The target is large ribosomal subunit protein uL30 from Clostridia.

Target sequence: MAETKKPAAKKPAAKKPAVKKAASLTIKLTRSLSGRSEKQIATAQSLGLKKIGDVTVQPDNAQTNGKIAKISHMVLVTKA

Starting minibinder sequence: GEREAFEDAEEYLMSALYRKYMLSGSEEARRMYYRIYEEAMREFERLEREGRYRDAAAVVRKYEKYL

Predicted starting complex, target first:
Amino acid sequence: MAETKKPAAKKPAAKKPAVKKAASLTIKLTRSLSGRSEKQIATAQSLGLKKIGDVTVQPDNAQTNGKIAKISHMVLVTKA
Amino acid sequence: GEREAFEDAEEYLMSALYRKYMLSGSEEARRMYYRIYEEAMREFERLEREGRYRDAAAVVRKYEKYL
Repeated sequence: MAETKKPAAKKPAAKKPAVKKAASLTIKLTRSLSGRSEKQIATAQSLGLKKIGDVTVQPDNAQTNGKIAKISHMVLVTKA
Repeated sequence: GEREAFEDAEEYLMSALYRKYMLSGSEEARRMYYRIYEEAMREFERLEREGRYRDAAAVVRKYEKYL
């Protein structure tokens, strides 16, 4: 058995087959990061958003919502 | 500069709206948030396109009633 489940919390498969046992947020970047403050850019990138149209799915928790609030003017958020 | 103040006003208002509606969040609040978001962002985008950065404060005041 060659594969070690190296990162038990990583779940790269969860990126594509999202399991809907917990609330999730679908976050779409709708405005360019170009020219924004370093803080706003870092926040968007920590959510996996780089270019207009990028979509990420993140857990609906306080950490994610705090990040979204800082960049809410650049994203659209849908609750699953 | 005025551009930085514009961006600060935009971030301030939209962050406050997100926290009030999306975090406190009934489904009715979420629908209200999306509606307010589209209206306010259209106004900010218009001001930015027209170079009217100082008018961002007026947009904040217009939407303050939702906070």

All structures and binding effects described here are predicted by computation, not measured in a laboratory.

The first variant changes Glu45 to Arg in helix 2 of the starting binder, which serves as the template until a variant improves on it. Glu45 rests against the target's Arg31 and forms a salt bridge with it. Predicted binding is weaker. The arginine still touches Arg31, but the binder's Met41 no longer does. Replacing an attractive pair with neighboring positive charges is the likely cause.

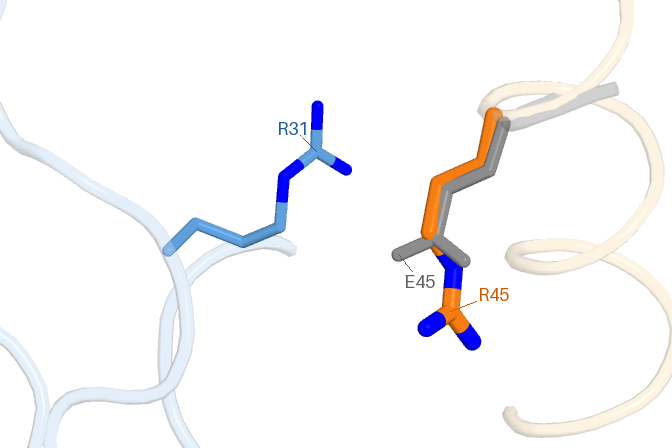
Glu45 to Arg beside the target's Arg31, with the old side chain in gray, the new one in orange and the target in blue. Here and below, any dashes link polar atoms that lie close in one sampled model; the text follows the consensus of the predictions, so the two can differ.

In helix 1, Glu11 to Met replaces a residue that hydrogen-bonds to the target's Gln40 and lies against its His73. The modelled interaction gets weaker. Methionine keeps the His73 contact but loses the hydrogen bond, suggesting that the polar tip of Glu11 matters. The binder's Arg30 also comes close to the like charge of the target's Lys79.

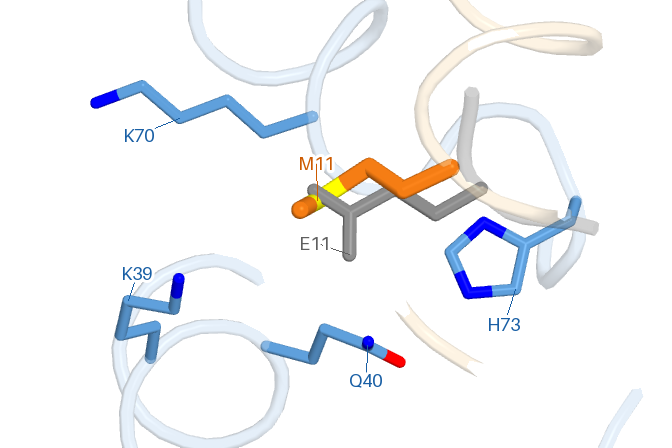
Glu11 to Met, with the target's Lys39, Gln40, Lys70 and His73.

The next variant combines Glu11 to Gln, Tyr18 to Thr and Tyr34 to Ala. On the target, Glu11 meets Gln40 and His73, while Tyr18 hydrogen-bonds to Asn65 and lies across Ile68, Ala69, Ser72 and Val77. Tyr34, in helix 2, touches Val77 and bonds to its backbone. Predicted binding is greatly reduced, and the binder cannot be placed reliably. Removing both aromatic rings probably strips away much of the packing, though the mutations cannot be judged separately.

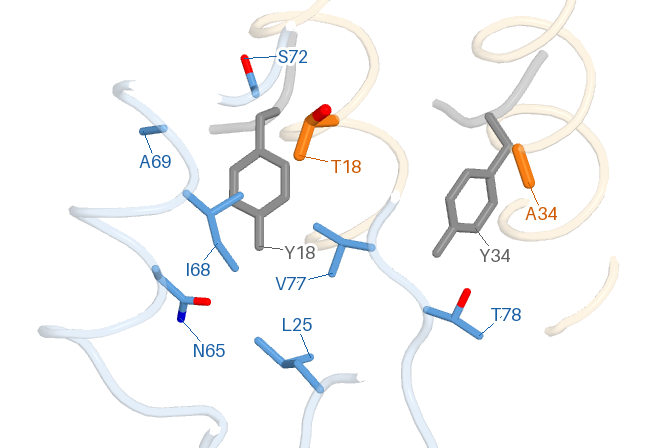
Tyr18 to Thr and Tyr34 to Ala, with target residues including Asn65, Ile68, Ser72 and Val77.

Arg30 to Trp, Tyr33 to Gln and Met41 to His all fall in helix 2. Arg30 leans on the target's Lys79, Tyr33 only grazes its Ser72, and Met41 sits against its Arg31 and His73. Together these mutations are expected to reduce affinity sharply. No dependable bound structure emerges, so there are no contacts to show which is responsible.

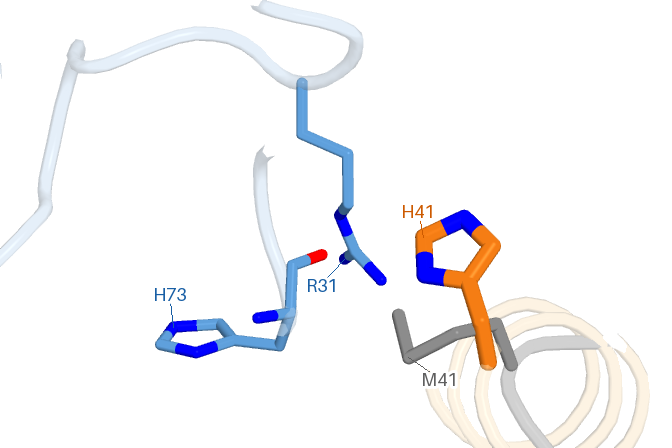
Met41 to His, overlaid on the template's pose, with the target's Arg31 and His73.

Tyr18 to Met alters only the helix 1 residue that bonds to the target's Asn65 and covers its Ile68, Ala69, Ser72 and Val77. The modelled interaction gets much weaker. Methionine reaches Ile68, Ser72 and Val77 but gives up Asn65 and Ala69. Farther away, the binder's Tyr37 leaves the target's His73, and Glu45 loses its salt bridge. A flexible chain apparently cannot stand in for a broad ring with a polar tip.

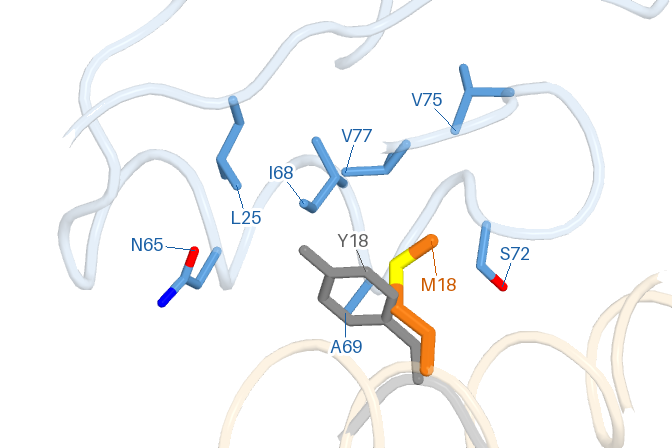
Tyr18 to Met, with target residues including Asn65, Ile68, Ala69, Ser72 and Val77.

Another variant brings together Glu10 to Met, Arg30 to Phe and Tyr33 to Trp. Glu10, in helix 1, forms a salt bridge with the target's Arg36 and touches its His73; Arg30 meets its Lys79, and Tyr33 skims its Ser72. Predicted binding is far weaker, with no trustworthy placement of the binder. Losing the charge that pairs with Arg36 may contribute, as may the new aromatic side chains.

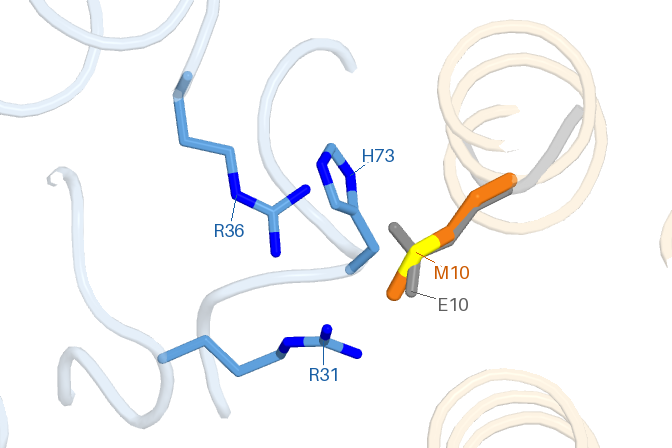
Glu10 to Met, overlaid on the template's pose, with the target's Arg31, Arg36 and His73.

Glu10 to Asp, Arg30 to Tyr and Tyr37 to Leu change binder residues that contact the target's Arg36, Lys79 and His73, respectively. A large loss of affinity is expected, and the bound arrangement is again uncertain. Aspartate keeps the charge with less reach, and leucine removes a ring beside His73, but neither these changes nor the new tyrosine can be singled out.

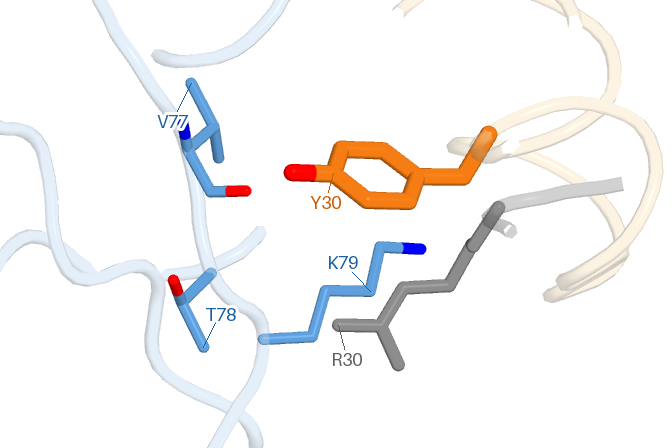
Arg30 to Tyr, overlaid on the template's pose, with the target's Val77, Thr78 and Lys79.

Arg19 to Val shortens a helix 1 side chain that rests on the target's Ala69. Predicted binding is essentially unchanged, and the template keeps Arg19. Valine hardly reaches Ala69, which suggests that neither this contact nor the positive charge contributes much.

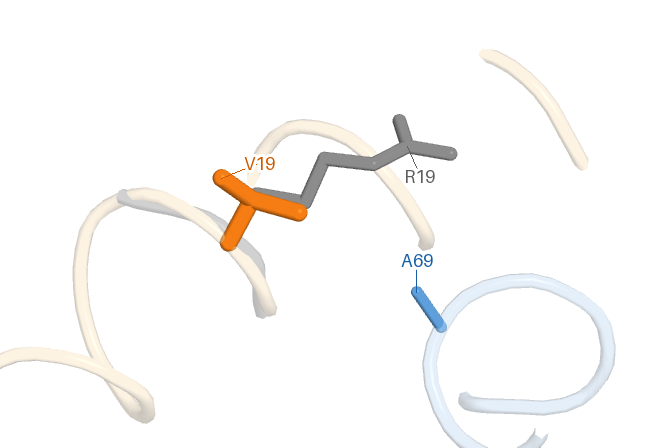
Arg19 to Val beside the target's Ala69.

Met41 to Glu puts an acid where methionine lies against the target's Arg31 and His73. This mutation is expected to reduce affinity. Glutamate forms a salt bridge with Arg31, but the packing against both residues disappears. An ion pair must pay for shedding water, and here it seems to be worth less than the nonpolar contact it replaces.

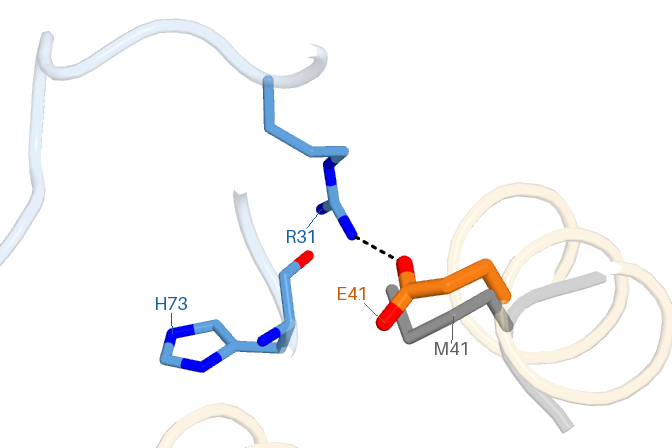
Met41 to Glu, with the target's Arg31 and His73.

Ser15 to Glu, Tyr18 to Leu and Met41 to Arg are made together. Ser15, in helix 1, hydrogen-bonds to the backbone of the target's Ala69 and, through its own backbone, to Ser72. Tyr18 covers the target's patch around Asn65, and Met41 touches its Arg31 and His73. Predicted binding is reduced. Glu15 rests on Ala69 and keeps the Ser72 bond, Leu18 misses Asn65 and Ala69, and Arg41 merely brushes the target's Thr30. The binder's Met14 and Tyr34 lose hydrogen bonds, while Tyr37 gains one to Thr30. The losses probably outweigh the new contacts.

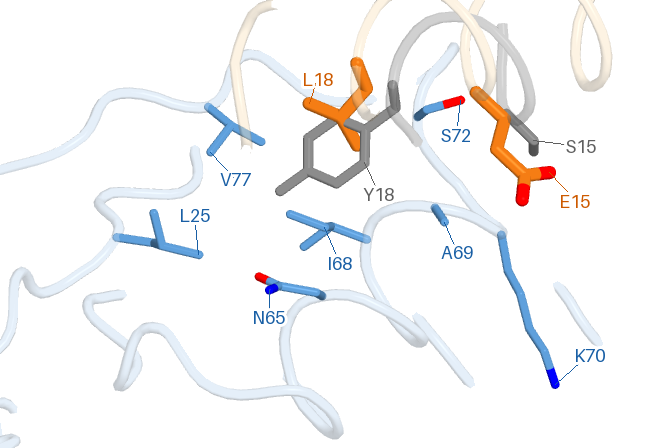
Tyr18 to Leu and Ser15 to Glu, with target residues including Asn65, Ile68, Ala69 and Ser72.

The next variant carries Glu10 to Tyr, Ser15 to Val and Tyr33 to Ser. In the template, Glu10 pairs with the target's Arg36, Ser15 bonds to its Ala69 and Ser72, and Tyr33 lies at the fringe of Ser72. The modelled interaction gets much weaker, and the binder shifts position. Tyr10 lies against the target's Arg31 and His73, Val15 keeps only the backbone bond to Ser72, and Ser33 makes no lasting contact. Loss of the Arg36 salt bridge could encourage the shift, although it is not tested alone.

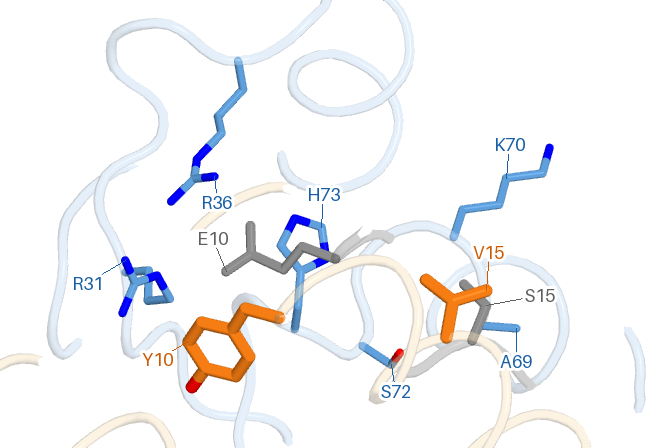
Glu10 to Tyr and Ser15 to Val, with target residues including Arg31, Arg36, Ala69, Ser72 and His73.

Ser15 to Ala removes the hydroxyl from the residue that bonds to the target's Ala69 and Ser72. Predicted binding is improved, and this variant becomes the template. Alanine sits against Ala69 without either hydrogen bond. Elsewhere, the binder's Glu7 and Arg30 gain bonds to the backbone of the target's Ser37 and Val77, respectively. A small, helix-favoring methyl group may fit this spot better than a hydroxyl and let the surrounding surfaces settle together.

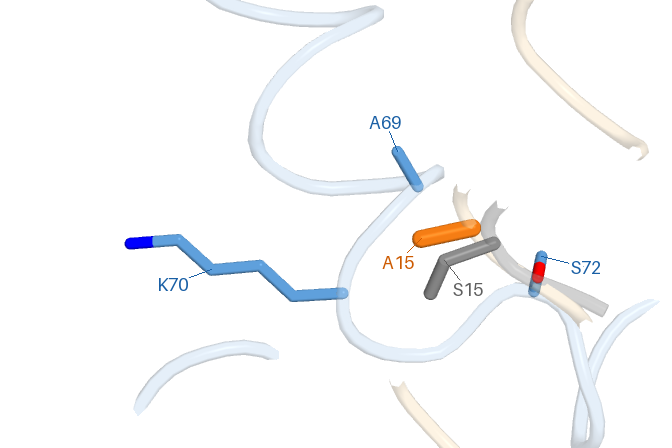
Ser15 to Ala, with the target's Ala69, Lys70 and Ser72.

On this template, Gly25 to Asp in the loop accompanies Tyr37 to Lys and Ala40 to Val in helix 2. Gly25 grazes the target's Lys79, Tyr37 touches its His73 and now bonds to that residue's backbone, and Ala40 has no consistent partner. The modelled interaction gets stronger, so all three mutations are carried forward. Lys37 stays against His73 and hydrogen-bonds to the backbone of the target's Ser72 and Val75. Asp25 and Val40 make no stable contact, and Arg30 loses its recently gained bond. Lysine's amino group suits backbone carbonyls and offers a plausible explanation, but the other mutations may contribute.

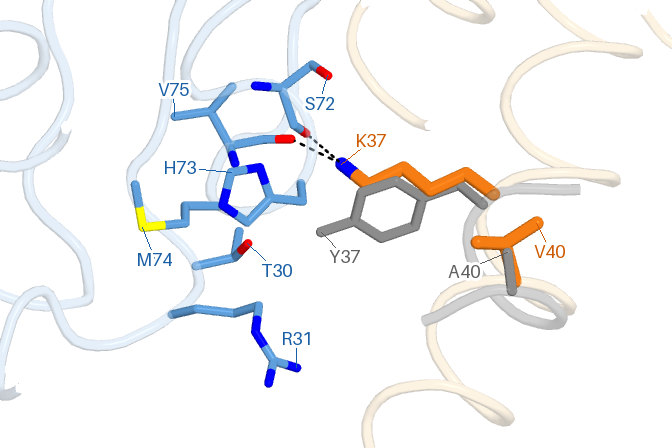
Tyr37 to Lys and Ala40 to Val, with target residues including Ser72, His73 and Val75.

Glu45 to Asp shortens the acid that pairs with the target's Arg31. The mutation is expected to enhance affinity, and it joins the template. Aspartate makes the same salt bridge, so the contacts do not explain the gain. Possibly the shorter side chain gives up less freedom on binding.

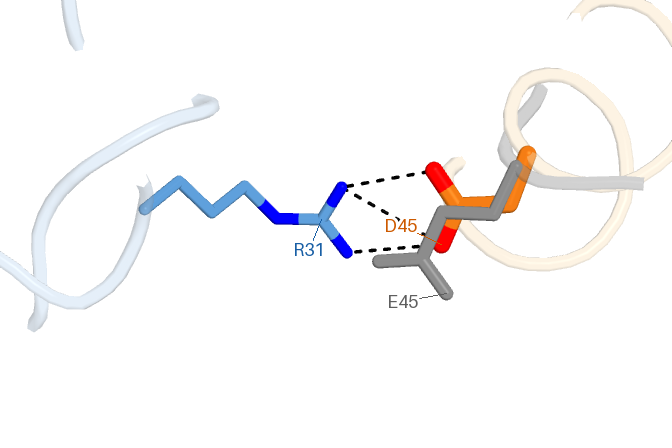
Glu45 to Asp beside the target's Arg31.

Lys37 to Phe replaces the side chain that lies along the target's His73 and bonds to the backbone of its Ser72 and Val75. Predicted binding is weaker, and Lys37 stays. Phenylalanine preserves the His73 contact but cannot donate those hydrogen bonds, supporting the idea that this position needs more than packing.

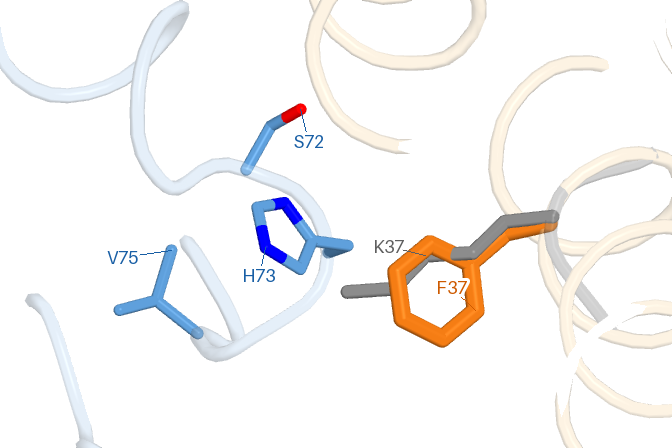
Lys37 to Phe, with the target's Ser72, His73 and Val75.

Tyr18 to Phe takes the hydroxyl from the residue that bonds to the target's Asn65 and covers its Ile68, Ala69 and Ser72. The modelled interaction gets weaker, so the template retains Tyr18. Phenylalanine keeps the other contacts but loses Asn65 entirely. Since only the hydroxyl differs, its hydrogen bond is probably part of what makes tyrosine suit this site.

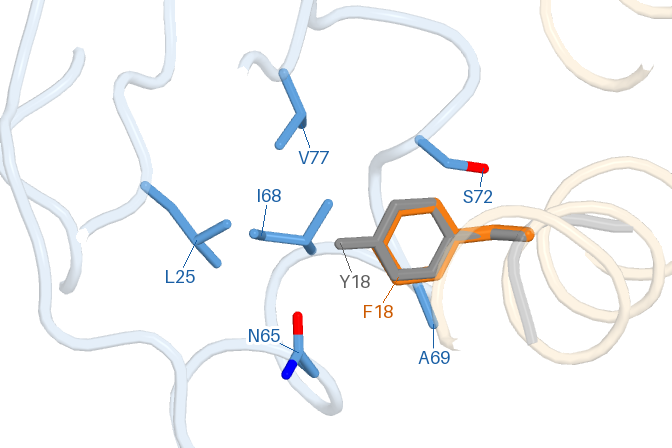
Tyr18 to Phe, with target residues including Asn65, Ile68, Ala69 and Ser72.

The best design overall carries Ser15 to Ala, Gly25 to Asp, Tyr37 to Lys, Ala40 to Val and Glu45 to Asp. Its predicted binding is far stronger than that of the starting binder, and its interface is modelled with confidence.

Final sequence: GEREAFEDAEEYLMAALYRKYMLSDSEEARRMYYRIKEEVMREFDRLEREGRYRDAAAVVRKYEKYL

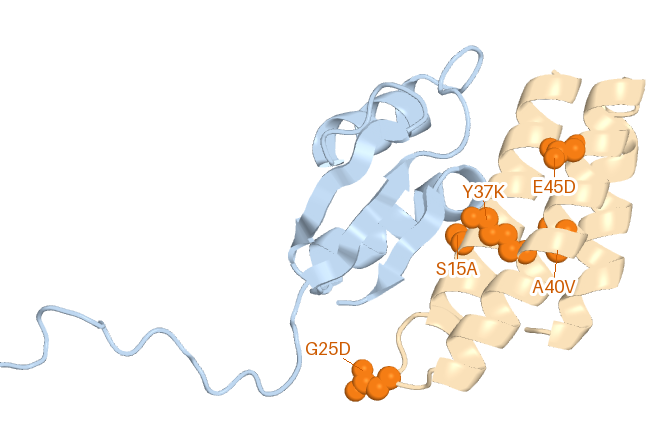
The final complex, with the target in pale blue, the binder in pale orange and the side chains that differ from the start as orange spheres.

Against this target, the predictions favor a binder whose helix 1 presents tyrosine at position 18, with its ring over the target's Ile68, Ala69 and Ser72 and its hydroxyl at Asn65. Nearby, they favor a small alanine at 15 and glutamate at 11 for the bond to the target's Gln40. In helix 2, they favor a hydrogen-bond donor such as lysine at 37 to reach the target's backbone, methionine at 41 against its Arg31 and His73, and an acid at 45, preferably aspartate, opposite Arg31.

Other contacts appear in the final model without having been tested alone. The binder's Glu7 and Glu10 engage the target's Arg36 region, Met14 meets its Ser72 and His73, and Met22 and Tyr34 meet its Val77. The binder's Asp25 pairs with the target's Lys21, a contact absent when that mutation first appears. Position 19 seems tolerant, at least of valine.

The predictions disfavor a positive charge facing the target's Arg31, giving up the ring or hydroxyl at binder position 18, nonpolar replacements that remove the hydrogen bonds at 11 or 37, and trading the packing at 41 for a salt bridge.